# Minibinder mutations against a Streptomyces MarR regulator

The target is a MarR family winged helix-turn-helix transcriptional regulator from Streptomyces varsoviensis.

Target sequence: MPRTPSSVETVSDAHEGRLEHALWQVNRTLLKALDDELNPLGLTMSQFGTLNRLAVHGPRCTADLARDAGMRPQTVAQSLAPLLKAGHVRRRGHPVHKRVQLIELTDQGRRVWEDADRRAAAVERRIQEALGERCHQTMCRDAWKIVDAFGGTAHEAAGGPH

Starting binder: SARRAIRAISREDLEYLLRILRNLRDNLGSPSFTSEALVAIRNIFRRAAGDDPELKEGYSRLYAELFDAVAESEEAGRRAIDRLIELVEDALRE

Backbone model:
């Protein structure tokens, strides 16, 4: 189906007719709420995302971080610079491939991530309170069905290590 | 079966999967951590399945069970994670 403007896809269409529009509004609204929570820590959403990925995955090279985030390596490098300067992350040599540099959380970076994570969790609790537990669970599952239907993941965009 | 699907994963990815599962078990109270960890697990399964339809089906079933357990409660999620950890550890010992 080509994506051409039509009476069916116009912005501000009926509140009941277009899931795509509702999800866009939800995403926009929630990203603002998360930014407001992260601003006091001096973090952007991109920076929190990078810290969170390192907390989950452990030490990663820039190519892996880019793949995980669905970003180009240059864009990831730009997002890492403030984190390196602030001392939240550091580079270290790969234990096997000596020419490869890994990015990892510092002790300070982990503490900043823990604080940011608590603030992000508070936003999630507000969502759960607004929806109720059962609806929240269903929406999470159904949102991922949509992602799967369109083949979306950061890994699929980047492929294997490069 | 679950055992067969897990055994099809490369040793390198089994070690990676084990680390992610252990970290997730300790961080089920964090929605951001949990979401990222589940995506990472899904990607490991996709990589291992390639184009094999039987592996795709086995991993889809494993992933759905894990996702549903984590969404239900921390206790249910922990049990599902522990079961996967056992399968991965068994595969690594072989």

All structures and binding effects described here are computed predictions rather than measurements.

## Helix 2 and the start of helix 3

N23, in the binder's helix 2, hydrogen-bonds to the backbone of target V56. Does N23R leave binding affinity intact?

Prediction: Affinity actually increases, and this mutant becomes the current lead. R23 bonds to the backbones of both target V56 and H57, probably helped by arginine's reach and multiple donor groups. Elsewhere, binder N43 gains a hydrogen bond to target H155.

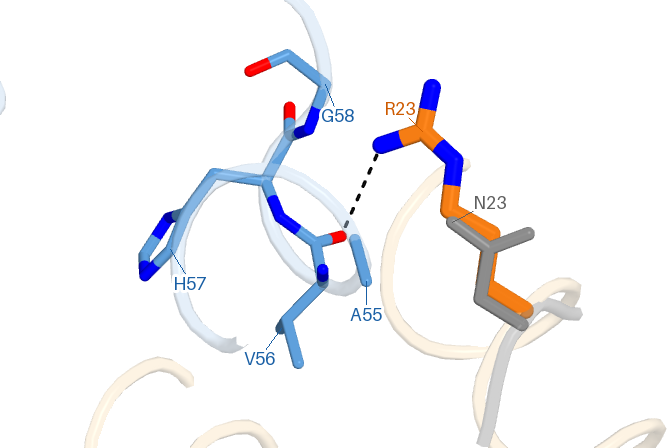
N23R beside target A55, V56, H57 and G58, with the old side chain gray, the new one orange and target residues blue. These views use one predicted model apiece and draw its polar contacts as dashes; the text counts only contacts that most of the models share.

Binder A5, in helix 1, has no steady target contact. In helix 3, P31 rests against target A121 and E124, and V39 against target W144 and H155. Which direction does binding move with A5L+P31V+V39E?

Prediction: Sharply downward. L5 stays clear of the target, V31 keeps only E124, and E39 just grazes target T153. Binder N43, F67 and A71 also lose contacts. Poorer packing may be responsible, but no mutation is isolated.

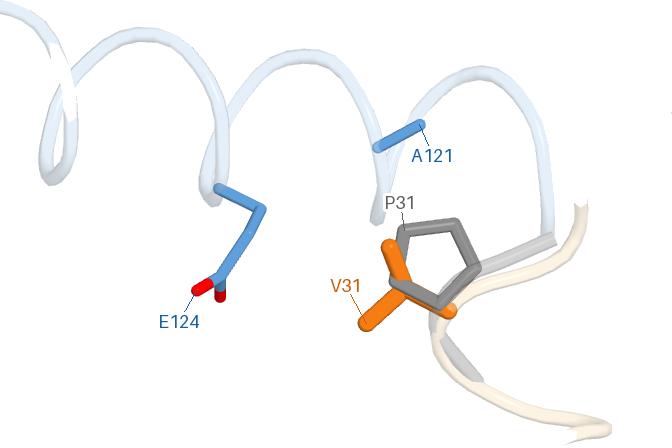
P31V beside target A121 and E124.

Near P31, binder F33 lies against target A55, V56 and W113. Farther along helix 3, R42 contacts target W144 and forms a salt bridge with target D148. How would P31V+F33V+R42H change engagement with the target?

Prediction: It weakens engagement greatly, and no reliable bound arrangement emerges. Valine offers less surface than phenylalanine, and histidine is shorter than arginine and mostly uncharged, so several losses could contribute.

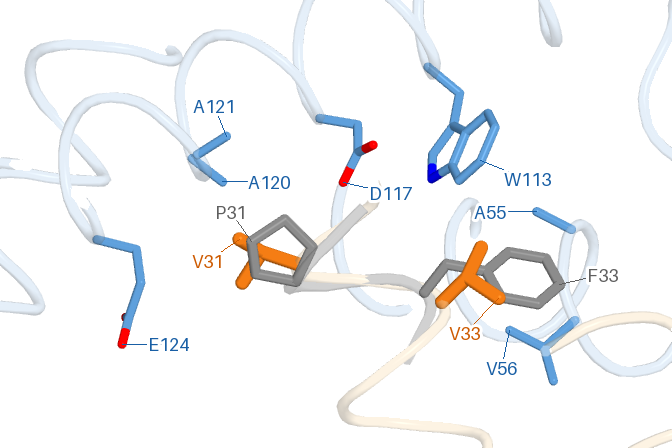
P31V+F33V beside target A55, V56, W113, A121 and E124.

## Along helices 3 and 4

Binder V39 contacts target W144 and H155, and N43 hydrogen-bonds to that histidine. In helix 4, binder D68 forms a salt bridge with target R141. Does V39I+N43Q+D68F favour or disfavour binding?

Prediction: It disfavours binding. I39 keeps W144, Q43 shifts to target E156, and F68 rests on R141 with no charge to pair with it. Losing the salt bridge or the H155 contacts could explain the decline.

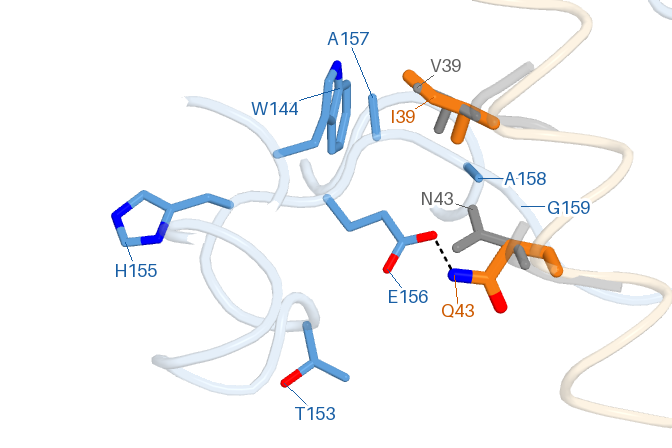
V39I+N43Q beside target W144, T153, H155 and E156.

In the current lead, P31 still sits against target A121 and E124. Does P31M alone enhance binding?

Prediction: No, it greatly reduces binding. M31 touches the same residues, while binder S32 gains hydrogen bonds to target D117 and N43 loses target H155. These contacts hardly explain so large a drop. Proline's rigid ring may set the start of helix 3, which would also fit the poor showing of both P31V mutants.

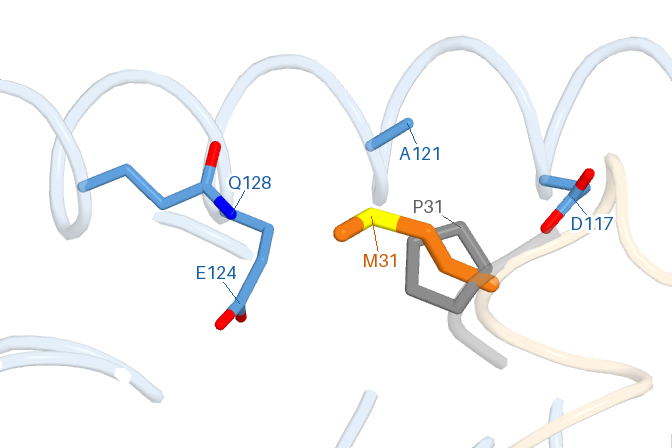
P31M beside target D117, A121, E124 and Q128.

Binder F33 covers the nonpolar patch of target A55, V56 and W113. Would F33W make the binder better?

Prediction: Probably not; it looks far worse, with no dependable placement on the target. The site may be too snug for tryptophan's larger ring system.

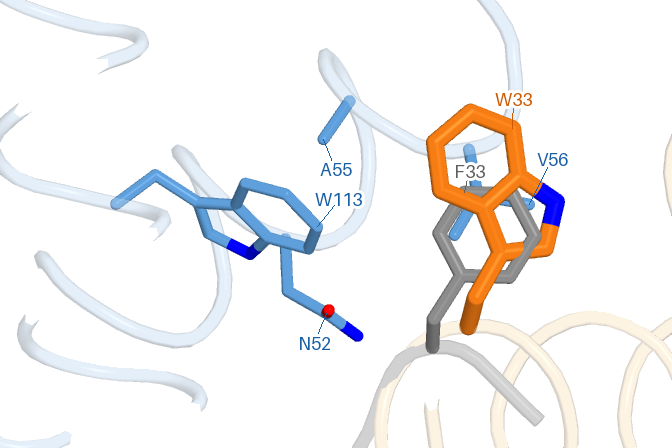
F33W beside target N52, A55, V56 and W113.

Binder E36, in helix 3, lies against target R53 and V56 and hydrogen-bonds to H57. R42 contacts target W144 and D148, and the backbone of A71, in helix 4, bonds to target Q137. Does E36P+R42K+A71L leave affinity intact?

Prediction: No, affinity drops. P36 only brushes target N52 and V56, and K42 keeps the D148 salt bridge but loses W144. L71 adds packing on target Q137, C140 and R141, while binder F67 loses C140 and N43 loses H155. Proline within a helix is a plausible culprit, though it is not tested alone.

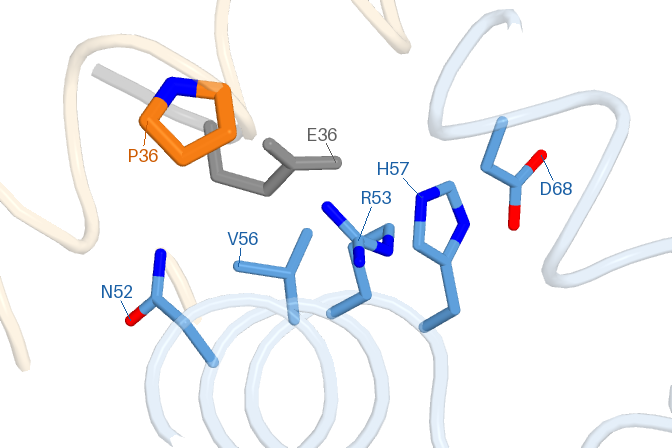
E36P beside target N52, R53, V56 and H57.

Binder L62, in helix 4, makes no lasting contact with the target. Which direction does binding move with L62M?

Prediction: Nowhere; it stays about flat, and the current lead stands. M62 is also off the interface, where a similar nonpolar side chain seems tolerated. Binder N43 loses its packing on target H155 at little apparent cost.

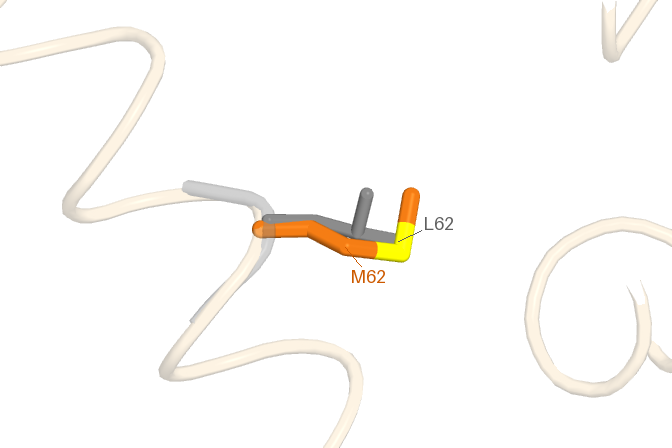
L62M, with no target residue near enough to show.

Binder A40, in helix 3, grazes target H57. In helix 4, D68 pairs with target R141, and E72 brushes target E133 and Q137. How would A40R+D68E+E72I change engagement?

Prediction: It weakens engagement greatly. R40 lies against target H57 and forms a salt bridge and a backbone hydrogen bond with the target's own D68. E68 keeps R141, and I72 remains marginal. However, binder Y16 loses its bond to target R60, and N43 loses H155. The bulky arginine may shift the binder, although the other mutations could share the blame.

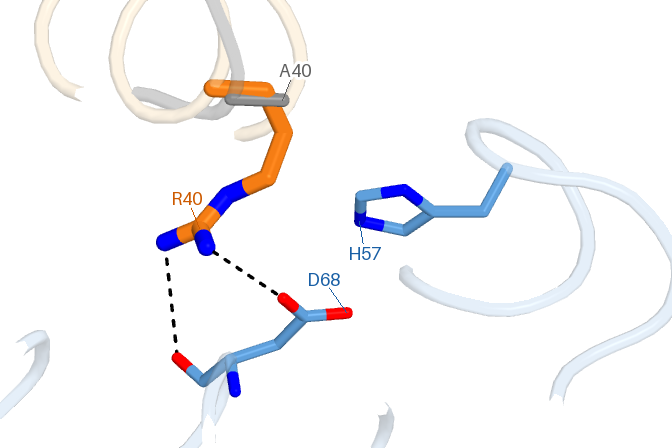
A40R beside target H57 and D68.

## Around target R53, V56 and W144

Binder R19, in helix 2, has no steady target contact. E36 touches target R53, V56 and H57, and V39 touches target W144 and H155. Does R19Q+E36Y+V39E favour or disfavour binding?

Prediction: It favours binding, and this mutant becomes the current lead, with R23 retained. Q19 stays off the target. Y36 lies across target G49, N52 and R53, while E39 forms a salt bridge with R53 and keeps W144. Binder Y16, A37 and A71 gain packing, while P31, S32 and N43 each give up a contact.

Tyrosine's flat ring and glutamate's charge may together suit the surface around R53. V39E makes no such bridge in the earlier mutant that retains E36, so its value may depend on its neighbours. No mutation can be credited alone.

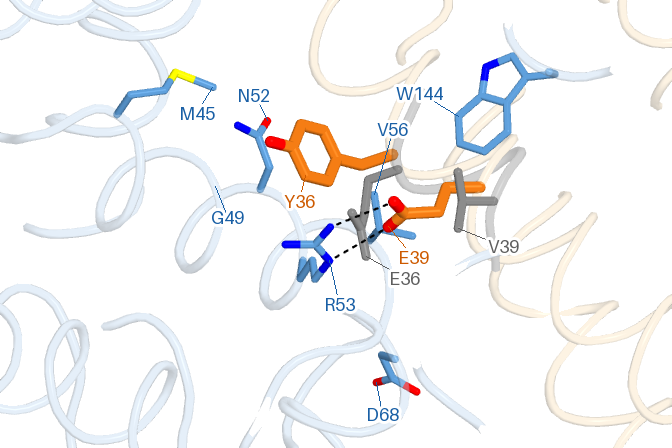
E36Y+V39E beside target G49, N52, R53, V56 and W144.

Binder R23 bonds to the backbone of target V56 and H57, and F33 covers target A55, V56 and W113. R46, in helix 3, pairs with target D148 and touches G152. Does R23K+F33M+R46K enhance binding?

Prediction: No, it greatly reduces binding. K23 bonds instead to the backbone of target A55, M33 keeps the same neighbours, and K46 trades the salt bridge for a bond to the G152 backbone. Binder S32 leaves target F48 and bonds to D117. Lysine may not reproduce arginine's hydrogen bonds, and flexible methionine may replace a ring poorly.

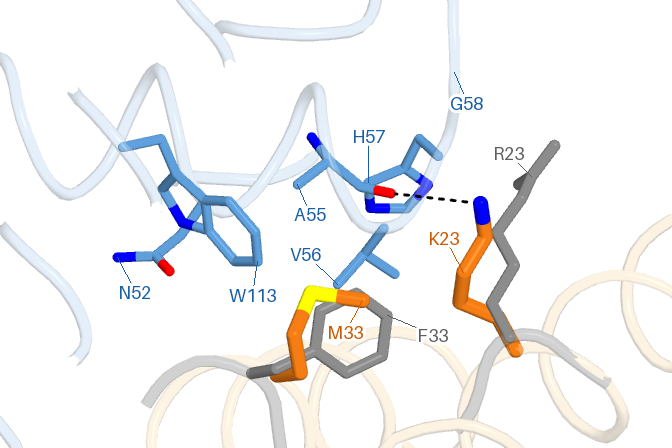
R23K+F33M beside target A55, V56, H57 and W113.

The current lead retains R46, against target D148 and G152. Would R46K alone make the binder better?

Prediction: Probably not; it looks unchanged and is not carried forward. K46 moves to target H155, and binder P31 regains target E124. This salt bridge appears dispensable, which points to R23K, F33M or the combination of mutations as the cause of the preceding drop.

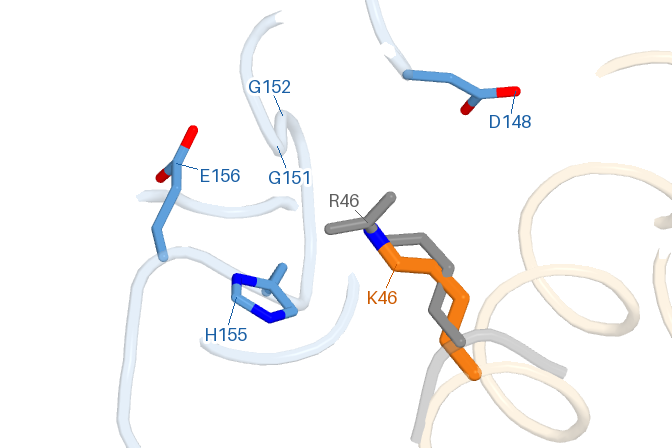
R46K beside target D148, G152 and H155.

## Helix 4 and helix 2

Binder Y63, in helix 4, has no steady target contact. Does Y63W leave affinity intact?

Prediction: Yes, affinity is about the same, and the current lead stays. W63 reaches target W144, and P31 again touches target E124. The extra aromatic contact may be too peripheral to matter.

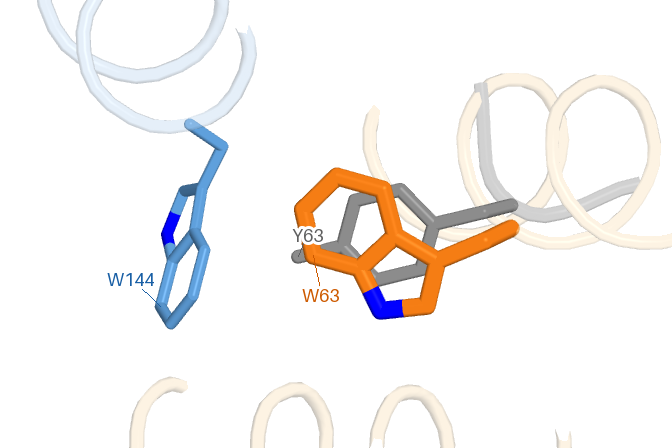
Y63W beside target W144.

Binder E12, in helix 2, makes no lasting target contact. Which direction does binding move with E12R?

Prediction: It stays essentially level, so E12 is kept. P31 picks up target E124 here too, but R12 remains clear of the target, probably explaining why the charge reversal matters little.

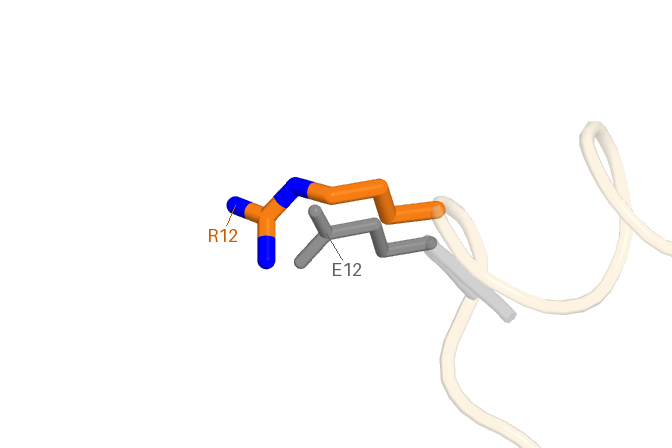
E12R, with no target residue near enough to show.

In helix 2, binder Y16 both packs against and hydrogen-bonds to target H57 and R60. I20, in the same helix, and A37, in helix 3, both touch target V56. How would Y16K+I20T+A37L change engagement?

Prediction: It weakens engagement greatly, leaving no trustworthy bound structure. Lysine could be repelled by R60, threonine offers less nonpolar surface, and leucine could crowd V56. Their effects cannot be separated.

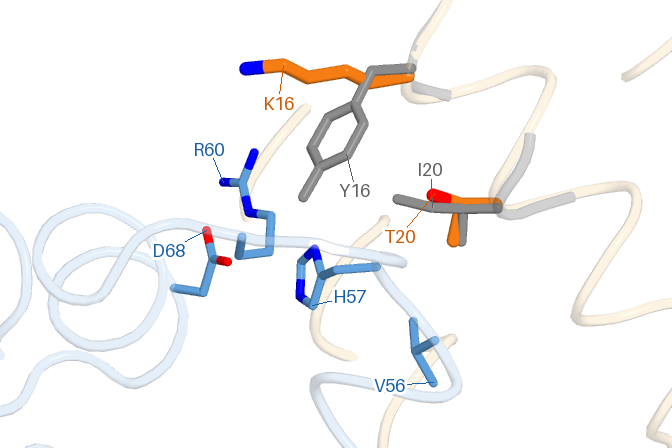
Y16K+I20T laid onto the current lead's pose, beside target V56, H57 and R60.

## What the target wants from a binder

The best design overall carries R19Q+N23R+E36Y+V39E. It is predicted to bind better than the starting binder, with a confidently modelled interface.

Final binder: SARRAIRAISREDLEYLLQILRRLRDNLGSPSFTSYALEAIRNIFRRAAGDDPELKEGYSRLYAELFDAVAESEEAGRRAIDRLIELVEDALRE

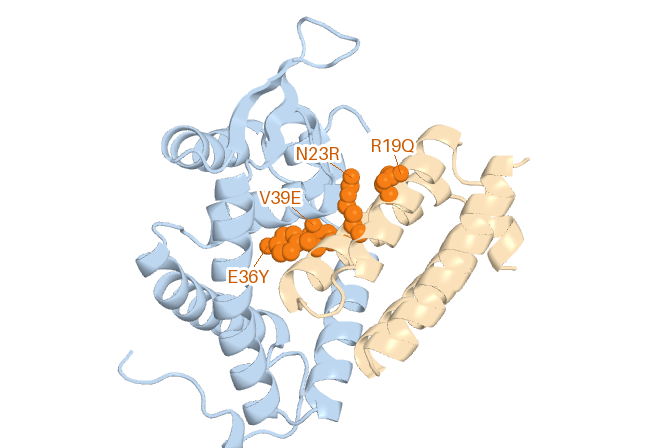
The final complex, with the target pale blue, the binder pale orange and the mutated side chains as orange spheres.

The predictions favour a close fit around target A55, V56 and H57. Single mutations give the clearest evidence: arginine over asparagine at binder position 23 for backbone hydrogen bonds, phenylalanine over tryptophan at 33, and nearby, proline over methionine at 31. Mutants with several changes also support keeping aromatic Y16 at target H57 and R60, and nonpolar I20 and small A37 at V56.

At target R53, the predictions favour aromatic Y36 together with acidic E39. Beyond it, the best design pairs basic R42 with target D148 and acidic binder D68 with target R141, while F67 packs on target C140 and R141. The substitutions tried at binder positions 12, 46, 62 and 63 make little predicted difference.

The predictions argue against replacing P31 or F33 and, less directly, against proline at 36 or a bulky residue at 37 or 40. An added contact does not by itself mean stronger predicted binding.